Substitutions in a nanobody against a Planctomycetota glutaredoxin domain-containing protein

The starting design is a 120-residue nanobody (VHH) that sits against the loops and helices of its target, a glutaredoxin domain-containing protein from Planctomycetota, mainly through CDR3. All structures and outcomes here come from computational prediction, not measurement.

Target sequence: MNPTGELLVFTQETCPKCDEAKKKLKAAGMEYKEIRVDTIEGRAEFALHISSINTTPAFYYNGAEYRKVEDVLKQRGK

Starting nanobody: QVQLQESGGGLVQPGGSLRLSCAASGLTYPINSASWYRQAPGKERELVATTTGSSGSAQYADSVKGRFTISRDNAKNTVSLQMNSLKPEDTAVYYCNLLVNEYYGGRFYWGQGTQVTVSS

Folding the sequences together gives this model.
């Protein structure tokens, strides 16, 4: 397990898909750090991790970016 | 269809100024935040300046602080970057980026880029 294997969830204000994704992560017991891309620091952190996804929510886990929360959940505990 | 068009790039001598503009057309949803990025040959794209949607605060890369100013005109759906005291190191393609609050989630839009060349 990579010690830096923190799940980053990039979200914004007024985002129903973001809310749904967070509910699914919580229900699955998967810990994450929420990063708001509608803040100065969150936008900078998004640019550091996400190169090909142009929508929110977006996910960064174990060195890879994901568009769908379901694909992140497949990586859980493996 | 949302389209972003940058303008205002060009060739300028060191110490000079340029004002970049980014005009958005086809927007049906509100702009959350706006950013300028740049990419020089052989380098990764970097965030130069950004605004936030709710606070109006601006953030700048350390290399441009005090020289560049980002601004928005919501009535015209434009975003600008005033660049003063330009240096050869500022030579790059500059890209406009908007985060738009679409119905189900956010979407980023990119412009095509405008070349800025600082050279004597």
């Amino acid at each position: 397990m990579n010690p830096t294997g923190e799940l980053l969830v990039f979200t914004q204000e007024t985002c129903p898909k973001c809310d749904e994704a967070k509910k699914k992560l919580k229900a699955a017991g998967m810990e994450y750090k929420e990063i708001r891309v509608d803040t100065i620091e969150g936008r900078a952190e998004f640019a550091l991790h996400i190169s090909s996804i142009n929508t929110t929510p977006a996910f960064y886990y174990n060195g890879a970016e994901y568009r769908k929360v379901e694909d992140v959940l497949k990586q859980r505990g493996k | 269809q949302v389209q972003l068009q940058e303008s205002g790039g060009g060739l300028v001598q060191p110490g000079g100024s340029l004002r970049l503009s980014c005009a958005a057309s086809g927007l049906t949803y509100p702009i959350n935040s706006a950013s300028w990025y740049r990419q020089a040959p052989g380098k990764e794209r970097e965030l130069v300046a950004t605004t936030t949607g709710s606070s109006g605060s601006a953030q700048y890369a350390d290399s441009v602080k005090g020289r560049f100013t980002i601004s928005r005109d919501n009535a015209k759906n434009t975003v600008s970057l005033q660049m003063n005291s330009l240096k050869p190191e500022d030579t790059a393609v500059y890209y406009c980026n908007l985060l738009v609050n679409e119905y189900y989630g956010g979407r980023f839009y990119w412009g095509q880029g405008t070349q800025v060349t600082v050279s004597s």

Numbering is sequential along each chain, not an antibody scheme. The binder's S33 and S35 in CDR1 and N97 in CDR3 hydrogen bond to the target's helical R43, while Q59 in CDR2 rests on target I40. Further along CDR3, L99 and N101 meet target Q12, and Y104, G106 and F108 form backbone hydrogen bonds with target K17, T56 and N54, respectively. The F108 ring also lies against target V37, R43, F46 and N54.

Every substitution is in the binder. Each variant is built on and compared with the reference, meaning the best design so far.

The T52->S + V100->L variant is predicted to bind about as well as the reference. In CDR2, serine skims target D38, T39 and I40 just as threonine does, and in CDR3 the longer leucine only grazes target Q12. Neither changes the interface much, and neither is kept.

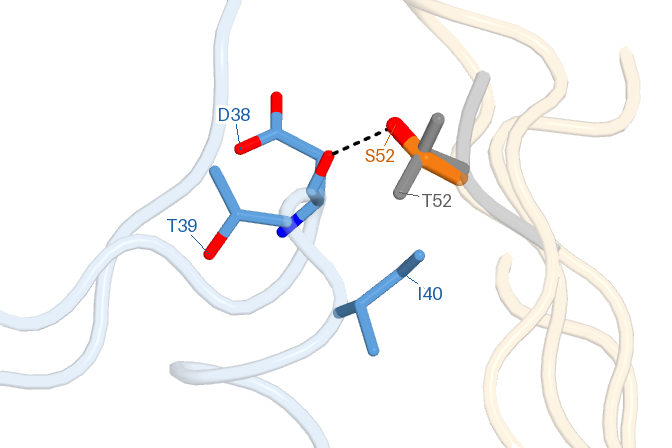
T52->S beside target D38, T39 and I40, with the old side chain in gray, the new one in orange and target residues in blue. These views use one predicted model apiece and draw its polar contacts as dashes; a bond that most other predictions lack is treated as absent in the text.

With S33->T + G106->M, the binder is predicted to bind far worse. No reliable pose emerges, so the new contacts cannot be read. In the reference, S33 bonds to target R43 and G106 holds its backbone against target T56. Methionine may be too bulky for that close approach, but the threonine could contribute too.

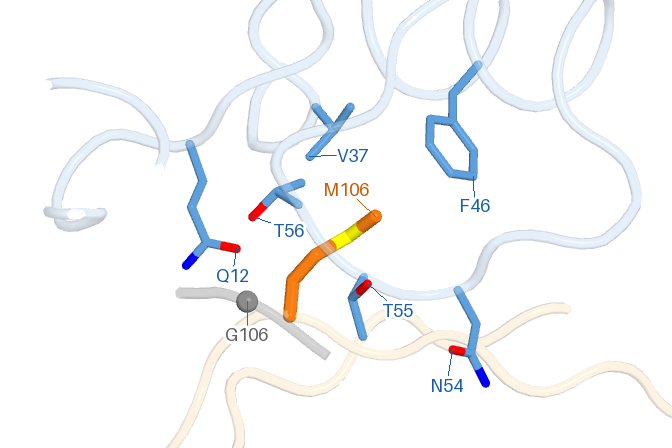
G106->M with target Q12, V37, F46 and N54 through T56.

Y104->G reinforces the predicted interaction. Glycine gives up the tyrosine's packing on target K17 but keeps the backbone hydrogen bond, and the binder's neighboring Y103 gains its own backbone bond to K17. Glycine's conformational freedom probably lets the loop settle into a better fit. This becomes the reference.

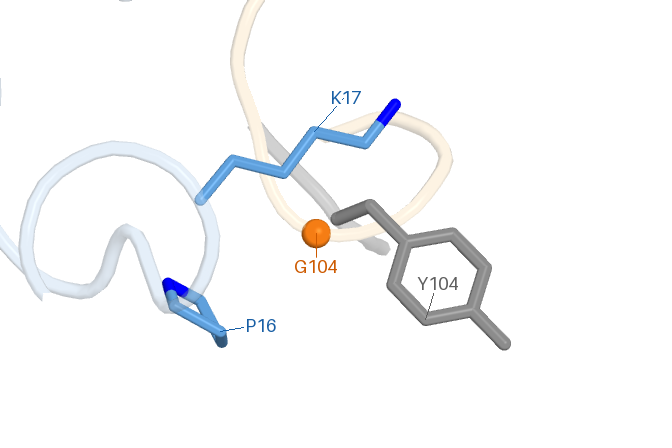
Y104->G next to target P16 and K17.

The S35->R + R107->I variant is expected to bind less avidly than the reference. Position 35 trades a hydrogen bond to target R43 for a positive charge pressed against it, and the binder's S33 and N97 lose their bonds to R43 too. Isoleucine 107 only brushes target N54 and T55, where arginine leans on T55. New bonds from binder N32 and S54 to target E13 do not compensate. Charge repulsion is a plausible cause, though it is not isolated.

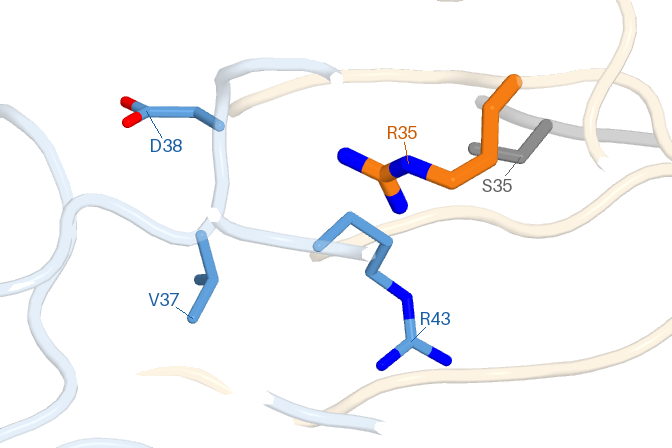
S35->R with target V37, D38 and R43.

As for G53->S + G104->D, predicted binding ends up worse. The additions look attractive: serine 53, previously without steady contact, hydrogen bonds to target E13, and aspartate 104 packs and forms a salt bridge with target K17. However, binder Y103 loses its backbone bond to K17. That hints that loop shape matters more here than an extra charge pair.

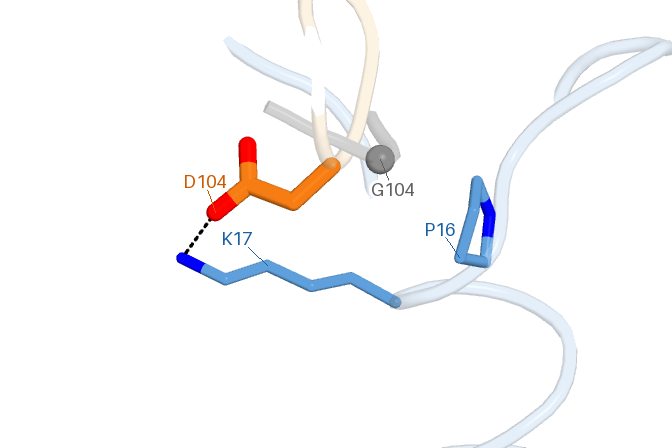
G104->D alongside target P16 and K17.

T50->I + N97->D strengthens the modelled interaction. Threonine 50 hardly reaches target R43, whereas isoleucine nestles against D38, T39, I40 and R43. Aspartate 97 turns a neutral hydrogen bond to R43 into a salt bridge. The binder's N32 also picks up target Q12 and the E13 backbone, and framework L47 meets R43. Added nonpolar contact and charge complementarity could both help, and the pair is carried forward.

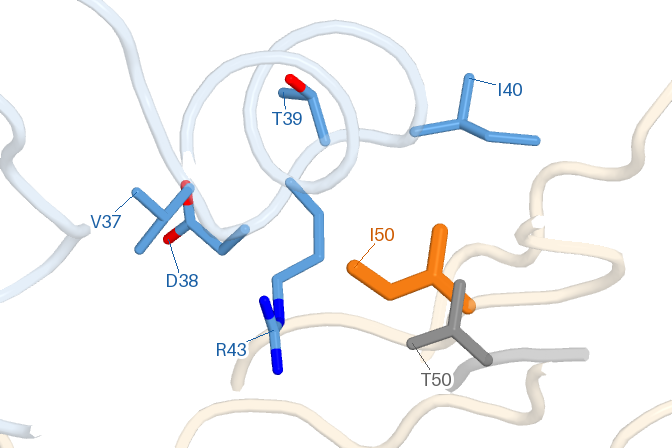
T50->I with target V37 through I40 and R43.

The Q59->L + G106->A variant is predicted to bind far less avidly than the reference, and it yields no dependable pose. Glutamine 59 lies on target T39 and I40 and hydrogen bonds to the I40 backbone, which a leucine side chain cannot do. Alanine adds a methyl where G106 approaches target T56. Either could be responsible, although this is another large drop involving G106.

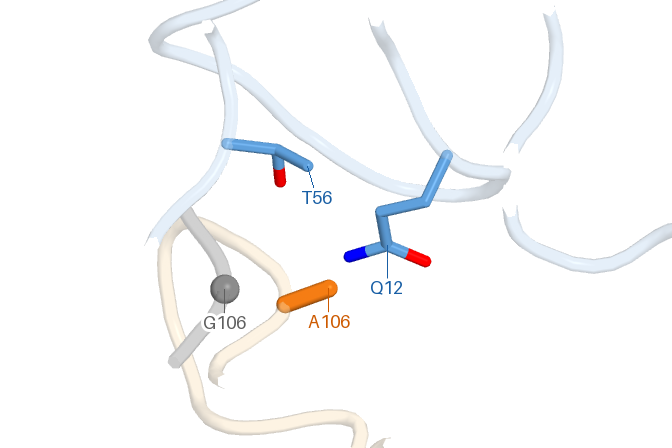
G106->A near target Q12 and T56.

With I50->F alone, the binder is computed to bind worse. The ring still covers target D38, T39 and I40 but no longer packs on R43. Binder N32 loses its hold on target Q12 and E13, and binder Q59 its bond to the I40 backbone. A rigid aromatic seems to fit less well than isoleucine, nudging the neighboring contacts out of place.

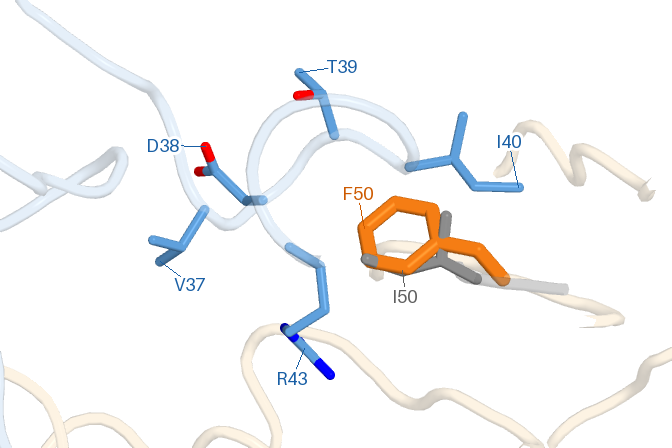
I50->F with target V37 through I40 and R43.

D97->W + G105->I severely undermines the predicted interaction. Tryptophan gives up the salt bridge and makes only glancing contact with target R43. Isoleucine 105 presses on target K17 and T55, where glycine sits lightly among Q12, C15, K17 and T56. Binder N101 switches its bond from target Q12 to the T14 backbone, and binder Y103 lets go of K17. Lost charge pairing and a displaced loop may both contribute.

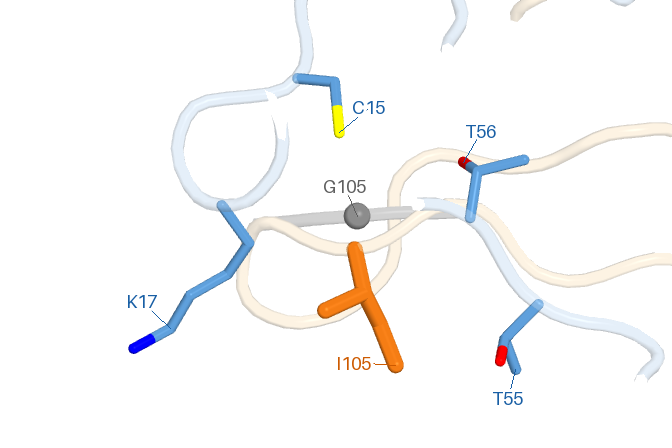
G105->I among target C15, K17, T55 and T56.

The N101->Q + G104->S variant is predicted to bind less avidly than the reference. The longer glutamine leaves target Q12 to lie on T14 and bond to its backbone. Serine 104 loses the backbone pairing with target K17, and binder Y103 loses its bond as well. Blame cannot be divided, but tyrosine, aspartate and serine at 104 all coincide with a missing Y103 bond.

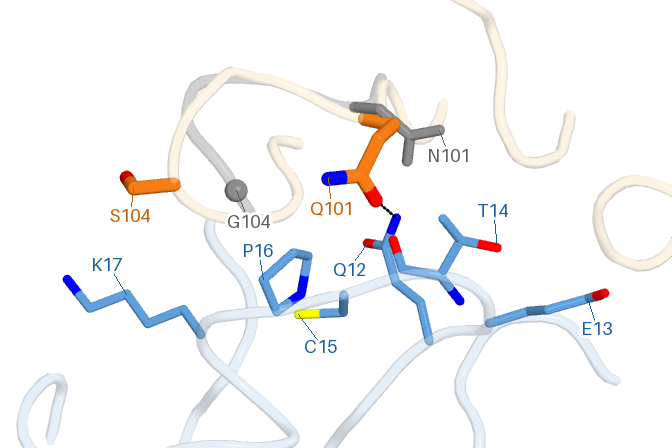
N101->Q + G104->S along target Q12 through K17.

As for F108->Y, predicted binding stays about where it was. Tyrosine retains the packing on target R43, F46 and N54 and the backbone bond to N54, though not the V37 contact. Its hydroxyl gains no hydrogen bond, so the site appears to accept either ring. Phenylalanine stays.

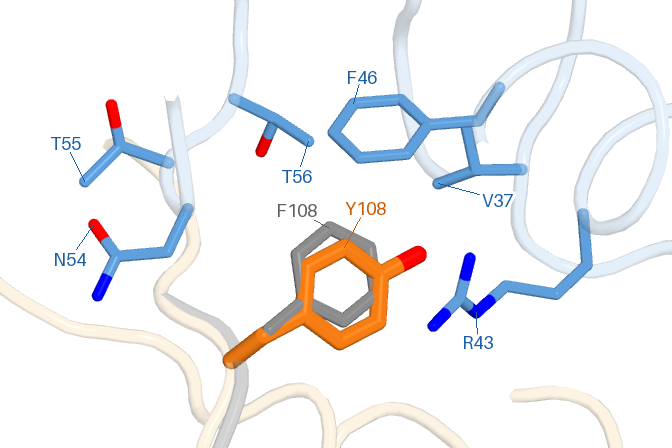
F108->Y with target V37, R43, F46 and N54 through T56.

G53->L + R107->T leaves the modelled interaction essentially undisturbed. Leucine 53, like glycine, has no lasting contact with the target, and threonine 107 rests on target T55 as arginine does. A long, positive side chain therefore seems unnecessary at 107. The reference is unchanged.

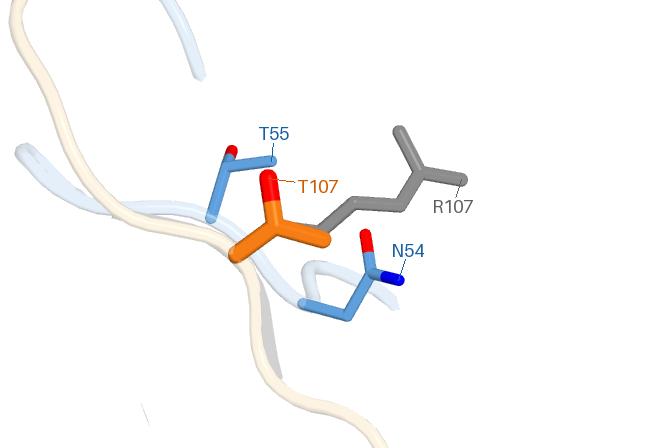
R107->T beside target N54 and T55.

The S35->T + A58->G variant is predicted to bind more avidly than the reference. Serine 35 by now only skims target R43, and threonine restores the hydrogen bond, perhaps because its branched side chain holds the hydroxyl in position. Neither residue at 58 makes steady target contact, so any effect there is presumably indirect. The two are not tested apart, and both enter the new reference.

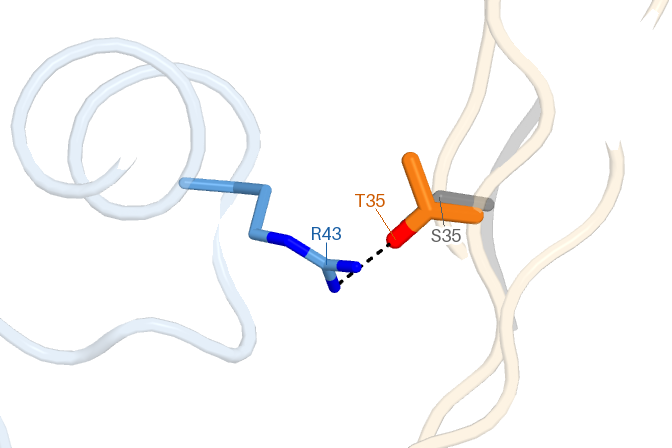
S35->T next to target R43.

With I50->F + G106->A, the binder ends up with far worse predicted binding. Phenylalanine still lies on target D38, T39 and I40, and alanine keeps the backbone bonds to target T56. Binder R107 gains a bond to target N54, but binder S33 and T52 come off target D38, and binder N32 releases the E13 backbone. I50->F alone costs less on the earlier reference, suggesting that alanine adds to the damage, though its own contacts do not show how.

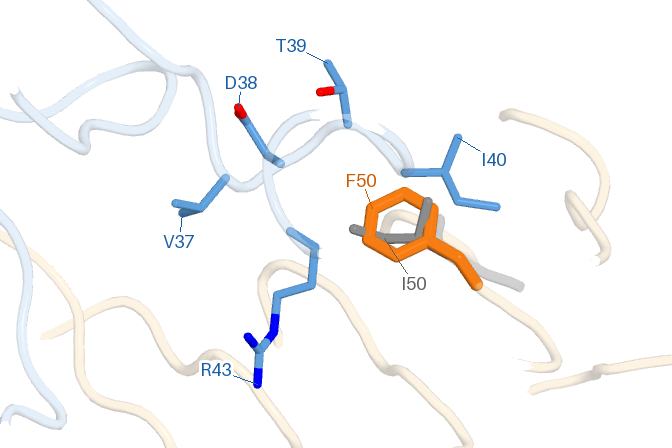
I50->F with target V37 through I40 and R43.

Y103->G leaves the predicted interaction about the same. The hydrogen bond from this position to target K17 uses the binder's backbone, and glycine makes it too. The ring appears dispensable, but removing it brings no clear gain, so tyrosine remains.

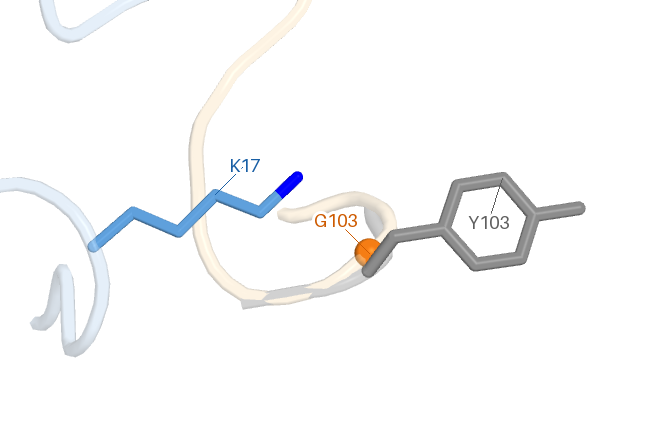
Y103->G beside target K17.

The I50->R + F108->A variant is expected to bind far less avidly than the reference. No credible pose is found. Arginine replaces the isoleucine that covers target D38, T39 and I40 and could bring positive charge near R43, while alanine removes the ring lying on target V37, R43, F46 and N54. Two packing sites change at once, so their shares are unknown.

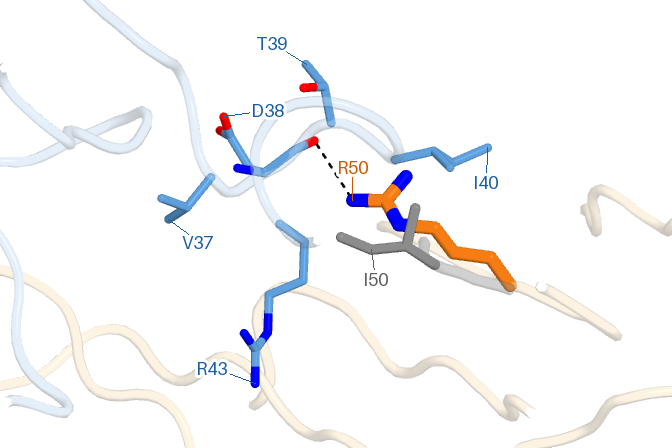
I50->R with target V37 through I40 and R43.

As for I50->T + G104->D, the binder is modelled as binding worse. The smaller threonine keeps target T39 and I40 but loses D38. Aspartate packs on target P16 and K17 and retains the backbone pairing, this time without a salt bridge, and binder Y103 again loses its bond to K17. Thinner packing and a less flexible loop are both reasonable explanations.

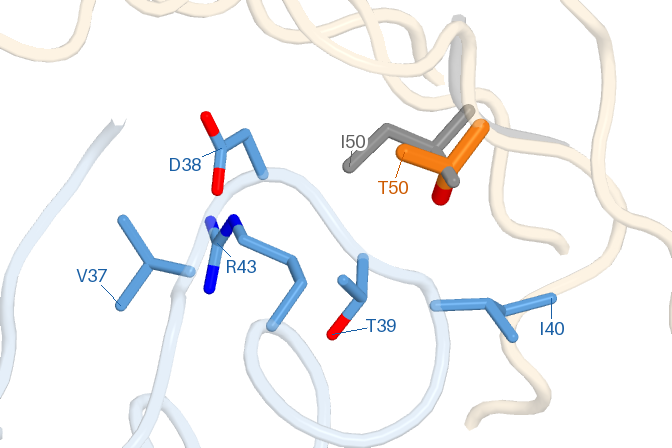
I50->T with target V37 through I40 and R43.

Y103->N has little effect on the computed interaction. Asparagine preserves the backbone bond to target K17, as tyrosine and glycine do, supporting the idea that this position works through its main chain. It is not adopted.

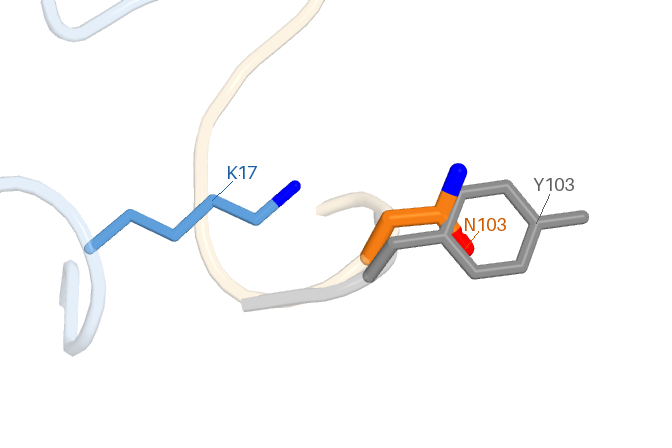
Y103->N beside target K17.

The G105->Q + F108->M variant is expected to bind much more weakly than the reference. Glutamine leans on target K17 and, as with isoleucine at 105, binder Y103 loses its bond there. Methionine keeps target R43, F46 and N54 but misses V37. Tyrosine also misses V37 at no evident cost, so crowding at 105 or the loss of a flat ring at 108 is the likelier cause.

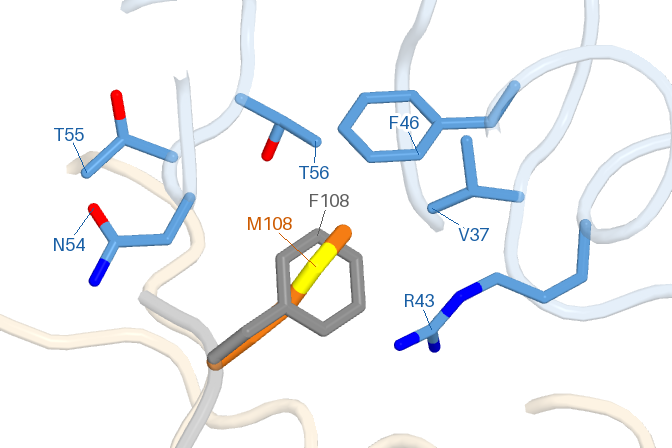
F108->M with target V37, R43, F46 and N54 through T56.

The best design overall carries S35->T + T50->I + A58->G + N97->D + Y104->G. It is predicted to bind far better than the start, with moderate confidence in the modelled interface.

Final nanobody: QVQLQESGGGLVQPGGSLRLSCAASGLTYPINSATWYRQAPGKERELVAITTGSSGSGQYADSVKGRFTISRDNAKNTVSLQMNSLKPEDTAVYYCDLLVNEYGGGRFYWGQGTQVTVSS

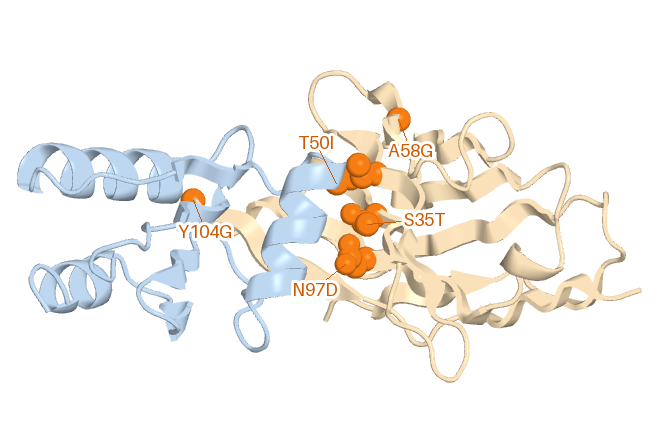
The whole final complex, with the target in pale blue, the binder in pale orange and side chains that differ from the start as orange spheres.

Around the target's R43, the predictions favor an acidic side chain at binder position 97 and a small hydroxyl-bearing one, threonine, at 35. Against target D38, T39 and I40, they favor the medium-sized, branched isoleucine at 50, flanked by binder S33, L47, T52 and Q59. Position 108 is well served by phenylalanine or tyrosine lying on target R43, F46 and N54, and binder N32, L99 and N101 cover target Q12.

At target K17 and T56, the predictions favor backbone hydrogen bonding from a loop with glycine at binder positions 104, 105 and 106. The evidence is most direct at 104, since 105 and 106 change only alongside other substitutions. Binder positions 52, 53, 100, 103 and 107 tolerate at least some replacements.

The choices to avoid, on these predictions, are positive charge near target R43, an aromatic at binder position 50, tryptophan in place of the acid at 97, loss of the ring at 108, and side chains on the glycine stretch, even when they add contacts of their own.